# Shaping a minibinder against an HTH cro/C1-type protein

The target was an HTH cro/C1-type domain-containing protein from Paracoccaceae, and the sequence used may represent one domain of it. The binding site was a largely helical surface, with exposed hydrophobic side chains interspersed with glutamates and bordered by loops.

Target sequence: MAKLNKYLEAAKLGQAVFSESIGVTQATVSRLARGKMVPSLELALAIEVVTNGAVPVSSWVTPQPANPSSDIIQEAS

Starting minibinder, 94 residues: SESPEEVVDFILKWFKENGWSWNKVKKFIKRLKKKRKSFIKAAVKLFEKQNKLSGKLSEEEEEKVIKEIKESVSKRLKNIVKMLEERVEEIKNQ

The two are predicted to dock like this:
Amino acid sequence: MAKLNKYLEAAKLGQAVFSESIGVTQATVSRLARGKMVPSLELALAIEVVTNGAVPVSSWVTPQPANPSSDIIQEAS
Amino acid sequence: SESPEEVVDFILKWFKENGWSWNKVKKFIKRLKKKRKSFIKAAVKLFEKQNKLSGKLSEEEEEKVIKEIKESVSKRLKNIVKMLEERVEEIKNQ
Repeated sequence: MAKLNKYLEAAKLGQAVFSESIGVTQATVSRLARGKMVPSLELALAIEVVTNGAVPVSSWVTPQPANPSSDIIQEAS
Repeated sequence: SESPEEVVDFILKWFKENGWSWNKVKKFIKRLKKKRKSFIKAAVKLFEKQNKLSGKLSEEEEEKVIKEIKESVSKRLKNIVKMLEERVEEIKNQ
């Protein structure tokens, strides 16, 4: 489950804007949003604090093998 | 909205599951303390970008929100660090 991606979509924030504010590259934000990397604990904390808890530290735990959250399409109807 | 307690429990579990040495834990806490200004700056910058895109706040209202963000970020980080230090000290004294 890539809560960062959902947060950016809901807040209508570009990855470039978010990356600039937290001091990482846009490529890093892209990988994080797509579930292609797990941030360091330090970066995970920065994201949680900056997003006021919308993207909690626990959102970065390894996805369950049987049902990876990053692959699930959960669209609001 | 995780509470500071929930965050600290997760961090302690992370240390244990990833086999962090005492020295690595202490260095992490020290770095976290030094990151306070960086976290505040990041949060304010994010708000400023969002406010420019969609916000209609007056300059005075924006300044007030920025102050509130600074206080909130500082308080949350302070609580997490304090609680983490307390829990680590308890483990050390066992």

In the starting design, binder helix 1 covered target L41, V57, S58 and V61. Helix 2 ran from target L41 and E42 across L45, V49 and V50 to the patch around L13 and S21, while helix 3 met target E48 and V49. All structures and effects on binding described here came from computation, with nothing measured in a laboratory. Each mutant was made from the best design so far and compared with it.

## Around target E48 and S58

I80R, in binder helix 3, was predicted to boost binding. The isoleucine had only grazed target L45, whereas the arginine formed a salt bridge with target E48. A long, positive side chain probably suited this position because it could reach the acid beside the hydrophobic patch. Among other gains, binder R76 made a hydrogen bond to target N52, and binder W14 met target S40. The change was carried forward.

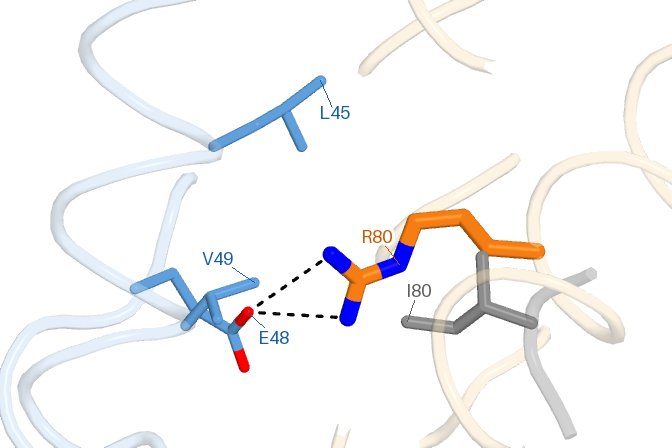
I80R beside target L45, E48 and V49, with the old side chain in gray, the new one in orange and target residues in blue. Here and below, any dashes link polar atoms that lie close in one sampled model; the text follows the consensus of the predictions, so the two can differ.

With E2A, in the binder's N-terminal loop, the modelled interaction got much weaker. The glutamate had rested against target P56 and V57 and made hydrogen bonds to S58 and to the backbone of V57 and S58. Alanine merely brushed P56. Those interactions apparently outweighed any repulsion between the glutamate and nearby target E48.

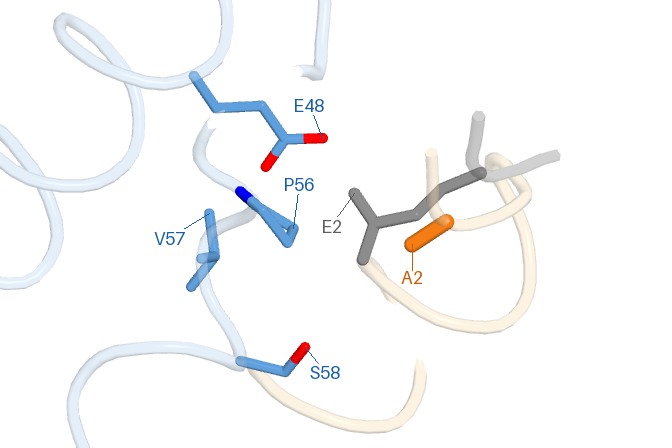
E2A with target E48, P56, V57 and S58.

## Along the target helix bearing L45

The mutant L32M+A43Q+R76E was less likely to bind, by the model. In binder helix 2, M32 lost the leucine's contact with target L45, while Q43 still touched target V50. In helix 3, E76 gave up the arginine's links to target E48 and N52. Placing an acid near E48 was a plausible cost, though its effect could not be separated from the other changes.

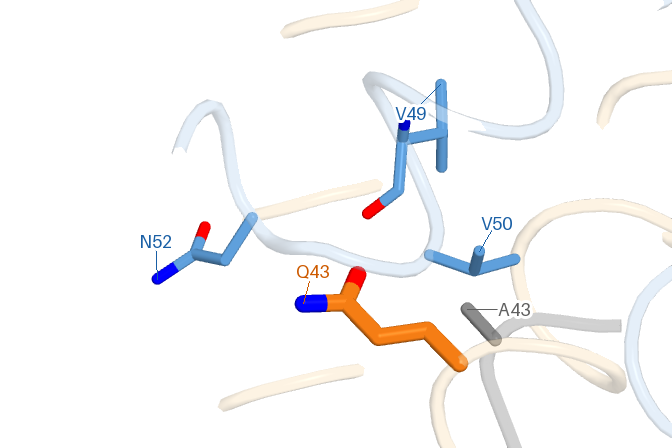
A43Q with target V49, V50 and N52.

F28Y+K49H+R76M was predicted to diminish binding greatly. Binder F28 had spanned target L41, E42 and L45, but tyrosine kept only L41. Binder H49 stayed against target V17 without the lysine's salt bridge to E20, and binder M76 traded polar bonds for nonpolar contact with target E48 and V49. The binder also shifted on the target. Lost charge pairing and poorer hydrophobic coverage may both have contributed.

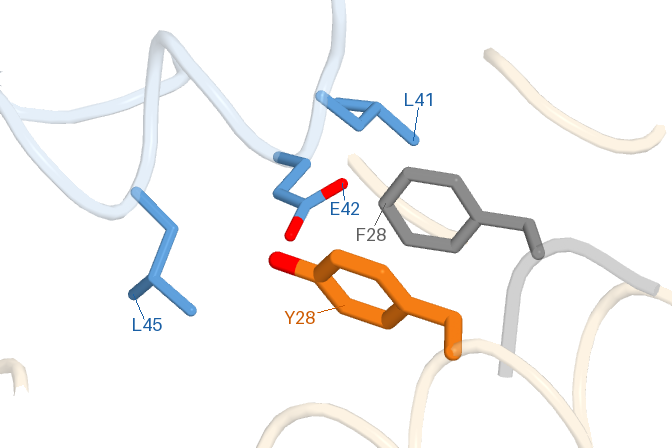
F28Y with target L41, E42 and L45.

## Binder helices 1 and 3

W14V+E17N+I91N made the design far less likely to bind, by the model. Binder W14 had lain against target S40 and L41, while binder E17 and I91 had no lasting target contacts. The mutant could not be placed reliably, so its contacts were unknown. Loss of the broad tryptophan ring was the most direct suspect, but the changes were tested together.

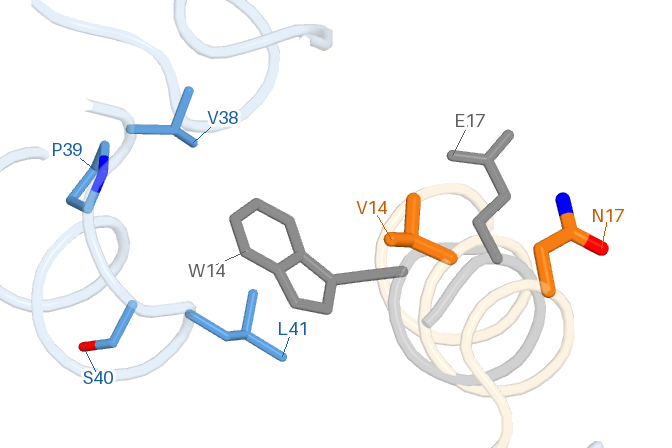
W14V and E17N laid onto the earlier design's pose, near target V38, P39, S40 and L41.

After V81L, in binder helix 3, the modelled interaction got weaker. Neither valine nor leucine made steady contact with the target, yet binder W14 lost target S40 and binder K45 lost target S21. An indirect effect on helix packing was possible, but contacts at the changed position offered no explanation.

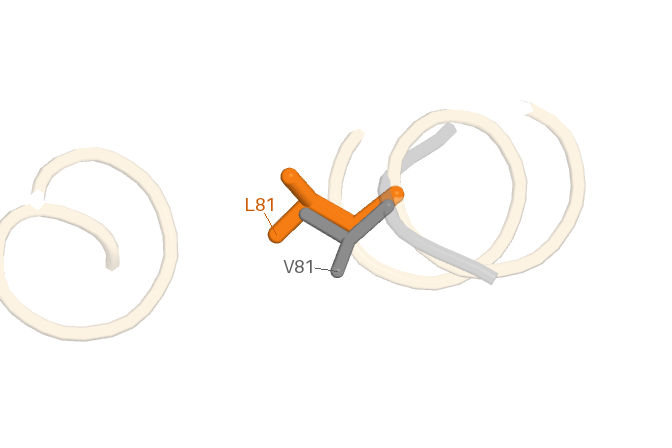
V81L, with no target residue close enough to be drawn.

R76N+I91M was predicted to diminish binding sharply. Binder N76, shorter than arginine and uncharged, kept neither the salt bridge to target E48 nor the hydrogen bond to target N52. Binder position 91 remained out of contact, and binder E2 lost its hydrogen bonds to the target backbone. The result again suggested a role for R76, without isolating it.

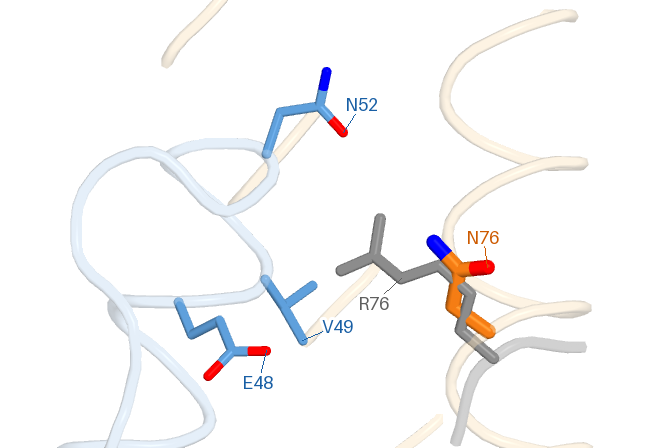
R76N with target E48, V49 and N52.

## Around target L41 and E42

W14G left the modelled interaction much weaker. Where the binder's tryptophan had covered target S40 and L41, glycine scarcely reached L41. The binder moved, and its I11 came away from target L45. New polar links, from binder K45 to target E20 and binder S72 to target N52, did not compensate. The large ring probably helped seat helix 1, which flexible glycine may also have destabilized.

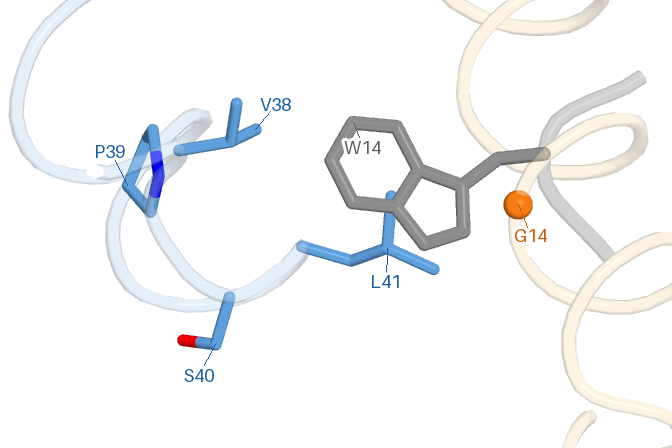
W14G with target V38, P39, S40 and L41.

By the model, K16M+N18L+R31Q was far less likely to bind. Of the original binder residues, only R31 had engaged the target, through a salt bridge with E42 that neutral glutamine cannot form. No dependable arrangement emerged for this mutant, so the role of that charge remained an inference.

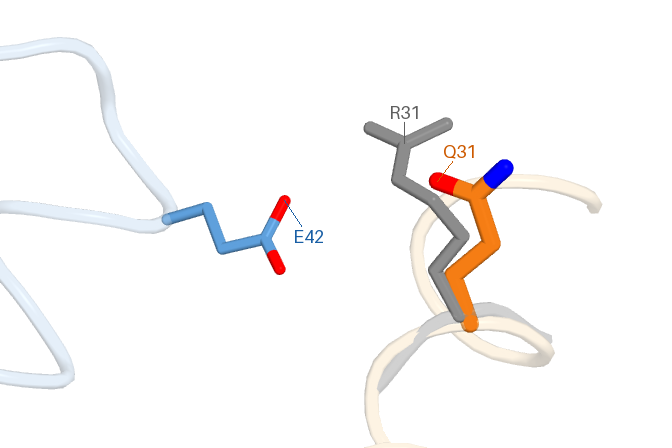
R31Q laid onto the earlier design's pose, beside target E42.

F28W+L53I, both in binder helix 2, was predicted to diminish binding substantially. Tryptophan touched target L41, E42 and L45 as phenylalanine had, and isoleucine skimmed target K12 and L13 as leucine had. These local contacts did not explain the result. Farther away, binder E2 lost its hold on target P56 and the backbone of V57 and S58, suggesting a subtly altered fit.

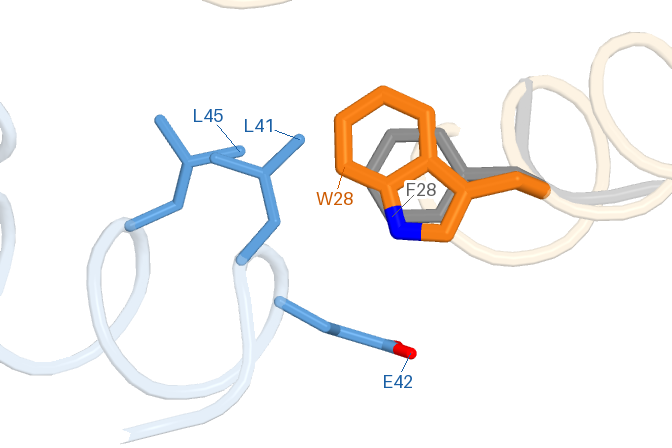
F28W with target L41, E42 and L45, the old binder laid onto the new pose.

## Binder helix 1 and the neighboring turn

With F10V+A42G+I69L, the modelled interaction got stronger. Binder V10 retained target V57 and S58 but let go of V61. Binder G42, like the alanine, made only glancing contact near target S21 and V50, and binder position 69 stayed off the interface. Meanwhile, binder W14 gained target V57 and binder W20 gained target L41. Smaller side chains may have let the tryptophans settle closer, although no single change could be credited. All three were kept.

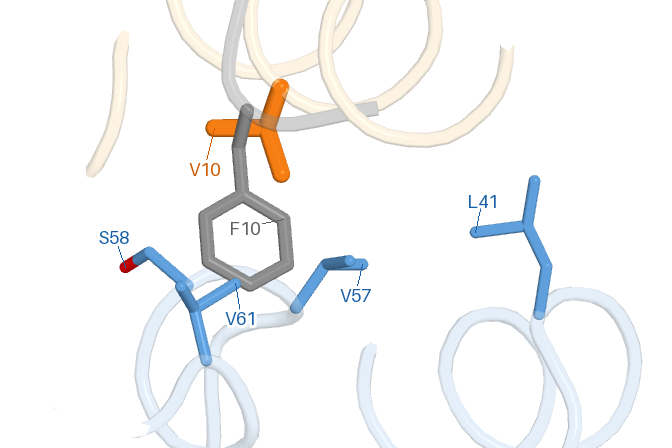
F10V with target L41, V57, S58 and V61.

The mutant V10T+W20F was much less likely to bind, by the model. Binder T10 kept target S58 but lost V57, and F20, in the binder's loop, did not maintain the tryptophan's contact with target L41. Binder I11 also lost target L41 and L45. A more polar side chain and a smaller ring together seemed to loosen this hydrophobic cluster.

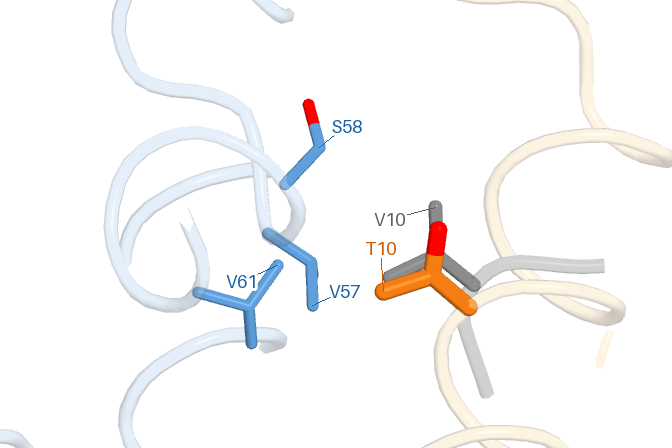
V10T with target V57, S58 and V61.

K24L, early in binder helix 2, was predicted to diminish binding greatly. Neither side chain contacted the target steadily, so the cause was unclear. Binder I11, W14 and W20 lost contact with target L45, S40 and L41, respectively, hinting at an indirect disturbance of helix 1 and the following loop.

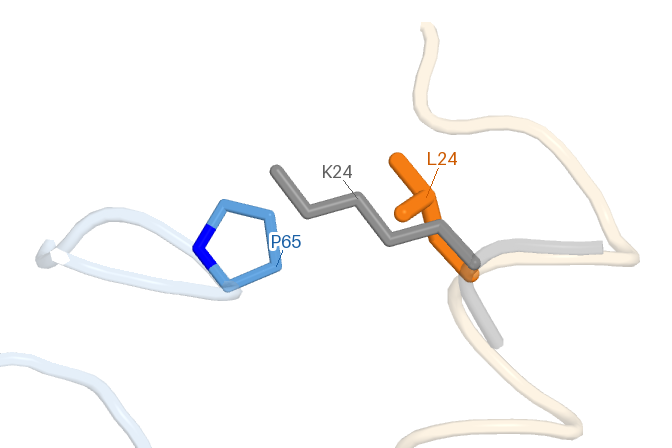
K24L near target P65, the old binder laid onto the new pose.

## Around target S21 and V50

L46R made the modelled interaction far weaker. The binder's leucine had nestled among target L13, F18, S21 and V50, and the arginine mutant had no trustworthy placement. This mostly nonpolar pocket probably could not accommodate a long, charged side chain, unlike the site near binder position 80, where an acid was available as a partner.

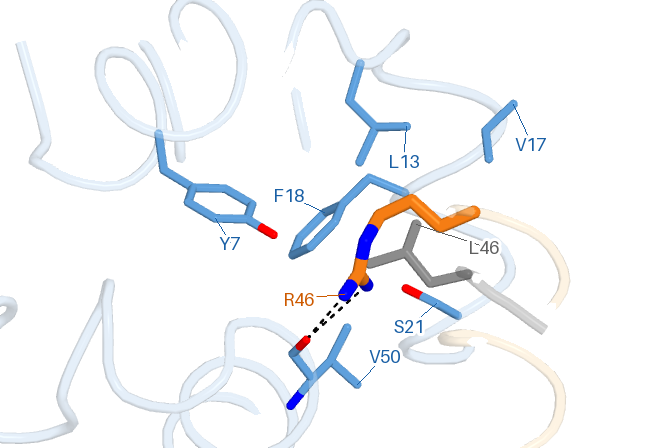
L46R with target Y7, L13, V17, F18, S21 and V50.

K45M+V73I was predicted to boost binding. Binder K45 had leaned on target E20 without a salt bridge, and methionine lay against both E20 and S21. In helix 3, the extra carbon of binder I73 turned a marginal contact with target V49 into a close one. Binder F39 also regained target L45. Better filling of the interface was a likely reason, though the changes were not tested separately. Both joined the best design so far.

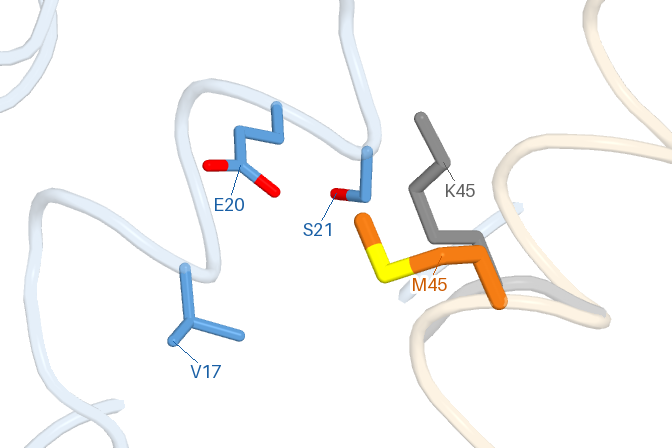
K45M with target V17, E20 and S21.

## The binder's N-terminal loop and helix 2

With E2P+F39Y, the design was far less likely to bind, by the model. Binder P2 touched target G53 and P56 but lacked the glutamate's hydrogen bonds to V57 and S58. Binder Y39 kept target A46 and V49 while losing L45. The binder changed position, and its F15 and W20 both left target L41. Either change could have contributed.

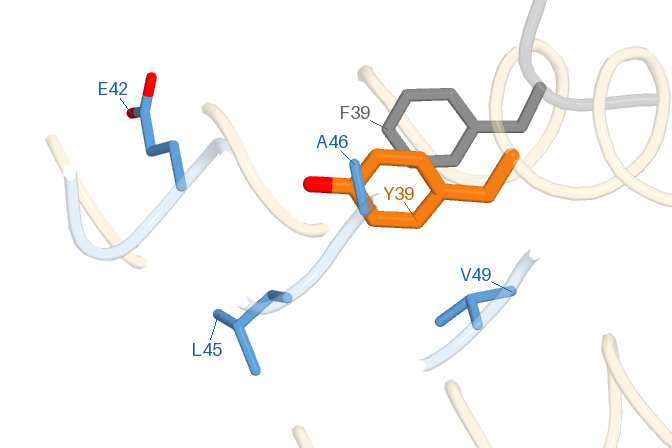
F39Y with target E42, L45, A46 and V49.

E2P alone was predicted to diminish binding severely. The complex could no longer be modelled with confidence, and proline had no side-chain group to replace the hydrogen bonds to target V57 and S58. As with alanine, losing this polar anchor was the likely cause. E2P could thus account for the preceding result, leaving the effect of F39Y unresolved.

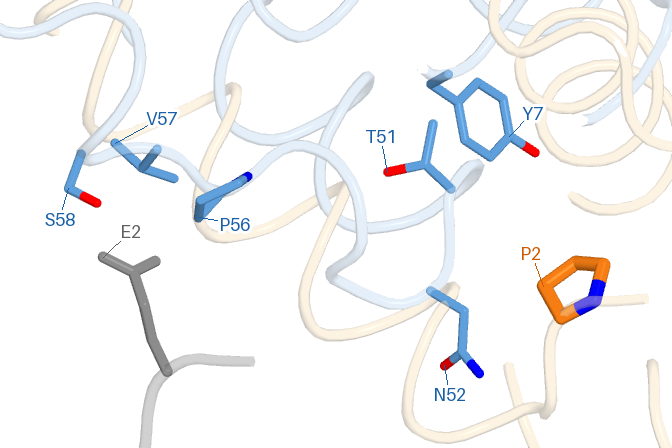
E2P laid onto the earlier design's pose, near target residues including N52, P56, V57 and S58.

For L32F+A43V, the modelled interaction got much weaker. Binder L32 had sat against target L45 and binder A43 against target V50, but the mutant's position was too uncertain to assign contacts. Both changes added bulk while staying hydrophobic, so crowding at one or both sites was a reasonable guess.

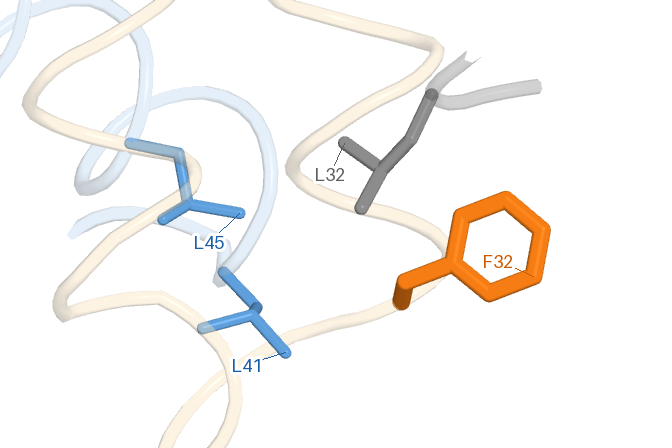
L32F laid onto the earlier design's pose, beside target L41 and L45.

## The whole interface

The best design overall carried F10V+A42G+K45M+I69L+V73I+I80R. By the model, it was far more likely to bind than the starting design, and its interface was predicted with confidence.

Final sequence: SESPEEVVDVILKWFKENGWSWNKVKKFIKRLKKKRKSFIKGAVMLFEKQNKLSGKLSEEEEEKVIKELKESISKRLKNRVKMLEERVEEIKNQ

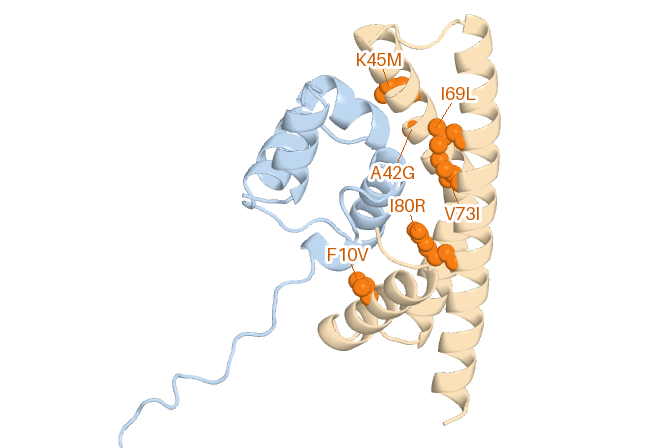
The whole final complex, with the target in pale blue, the binder in pale orange and side chains that differ from the start as orange spheres.

The predictions favored a close-fitting hydrophobic face over target L41, L45, V49 and V50, supplied by binder I11, W14, F15, W20, F28, L32, F39, A43 and I73. Single changes gave the clearest support for a large aromatic ring at binder position 14 and a nonpolar side chain at 46, facing target L13 and F18. Evidence from combined changes favored valine at binder position 10, methionine at 45 and isoleucine at 73.

Around that face, the predictions favored polar residues with specific partners: glutamate at binder position 2 for hydrogen bonds to target V57 and S58, and arginine at 80 for target E48. Binder R31 and K35 paired with target E42, and binder R76 bonded to target N52, although none of these was tested alone.

The changes to avoid, by the model, were removing the hydrogen bonds of binder E2, stripping the ring from W14 and placing arginine in the pocket occupied by L46. Mutants that replaced binder R31 or R76, or added bulk at 28, 32 or 43, also fared poorly in combination. Even binder K24 and V81, which had no steady target contact, were better left unchanged than replaced with leucine.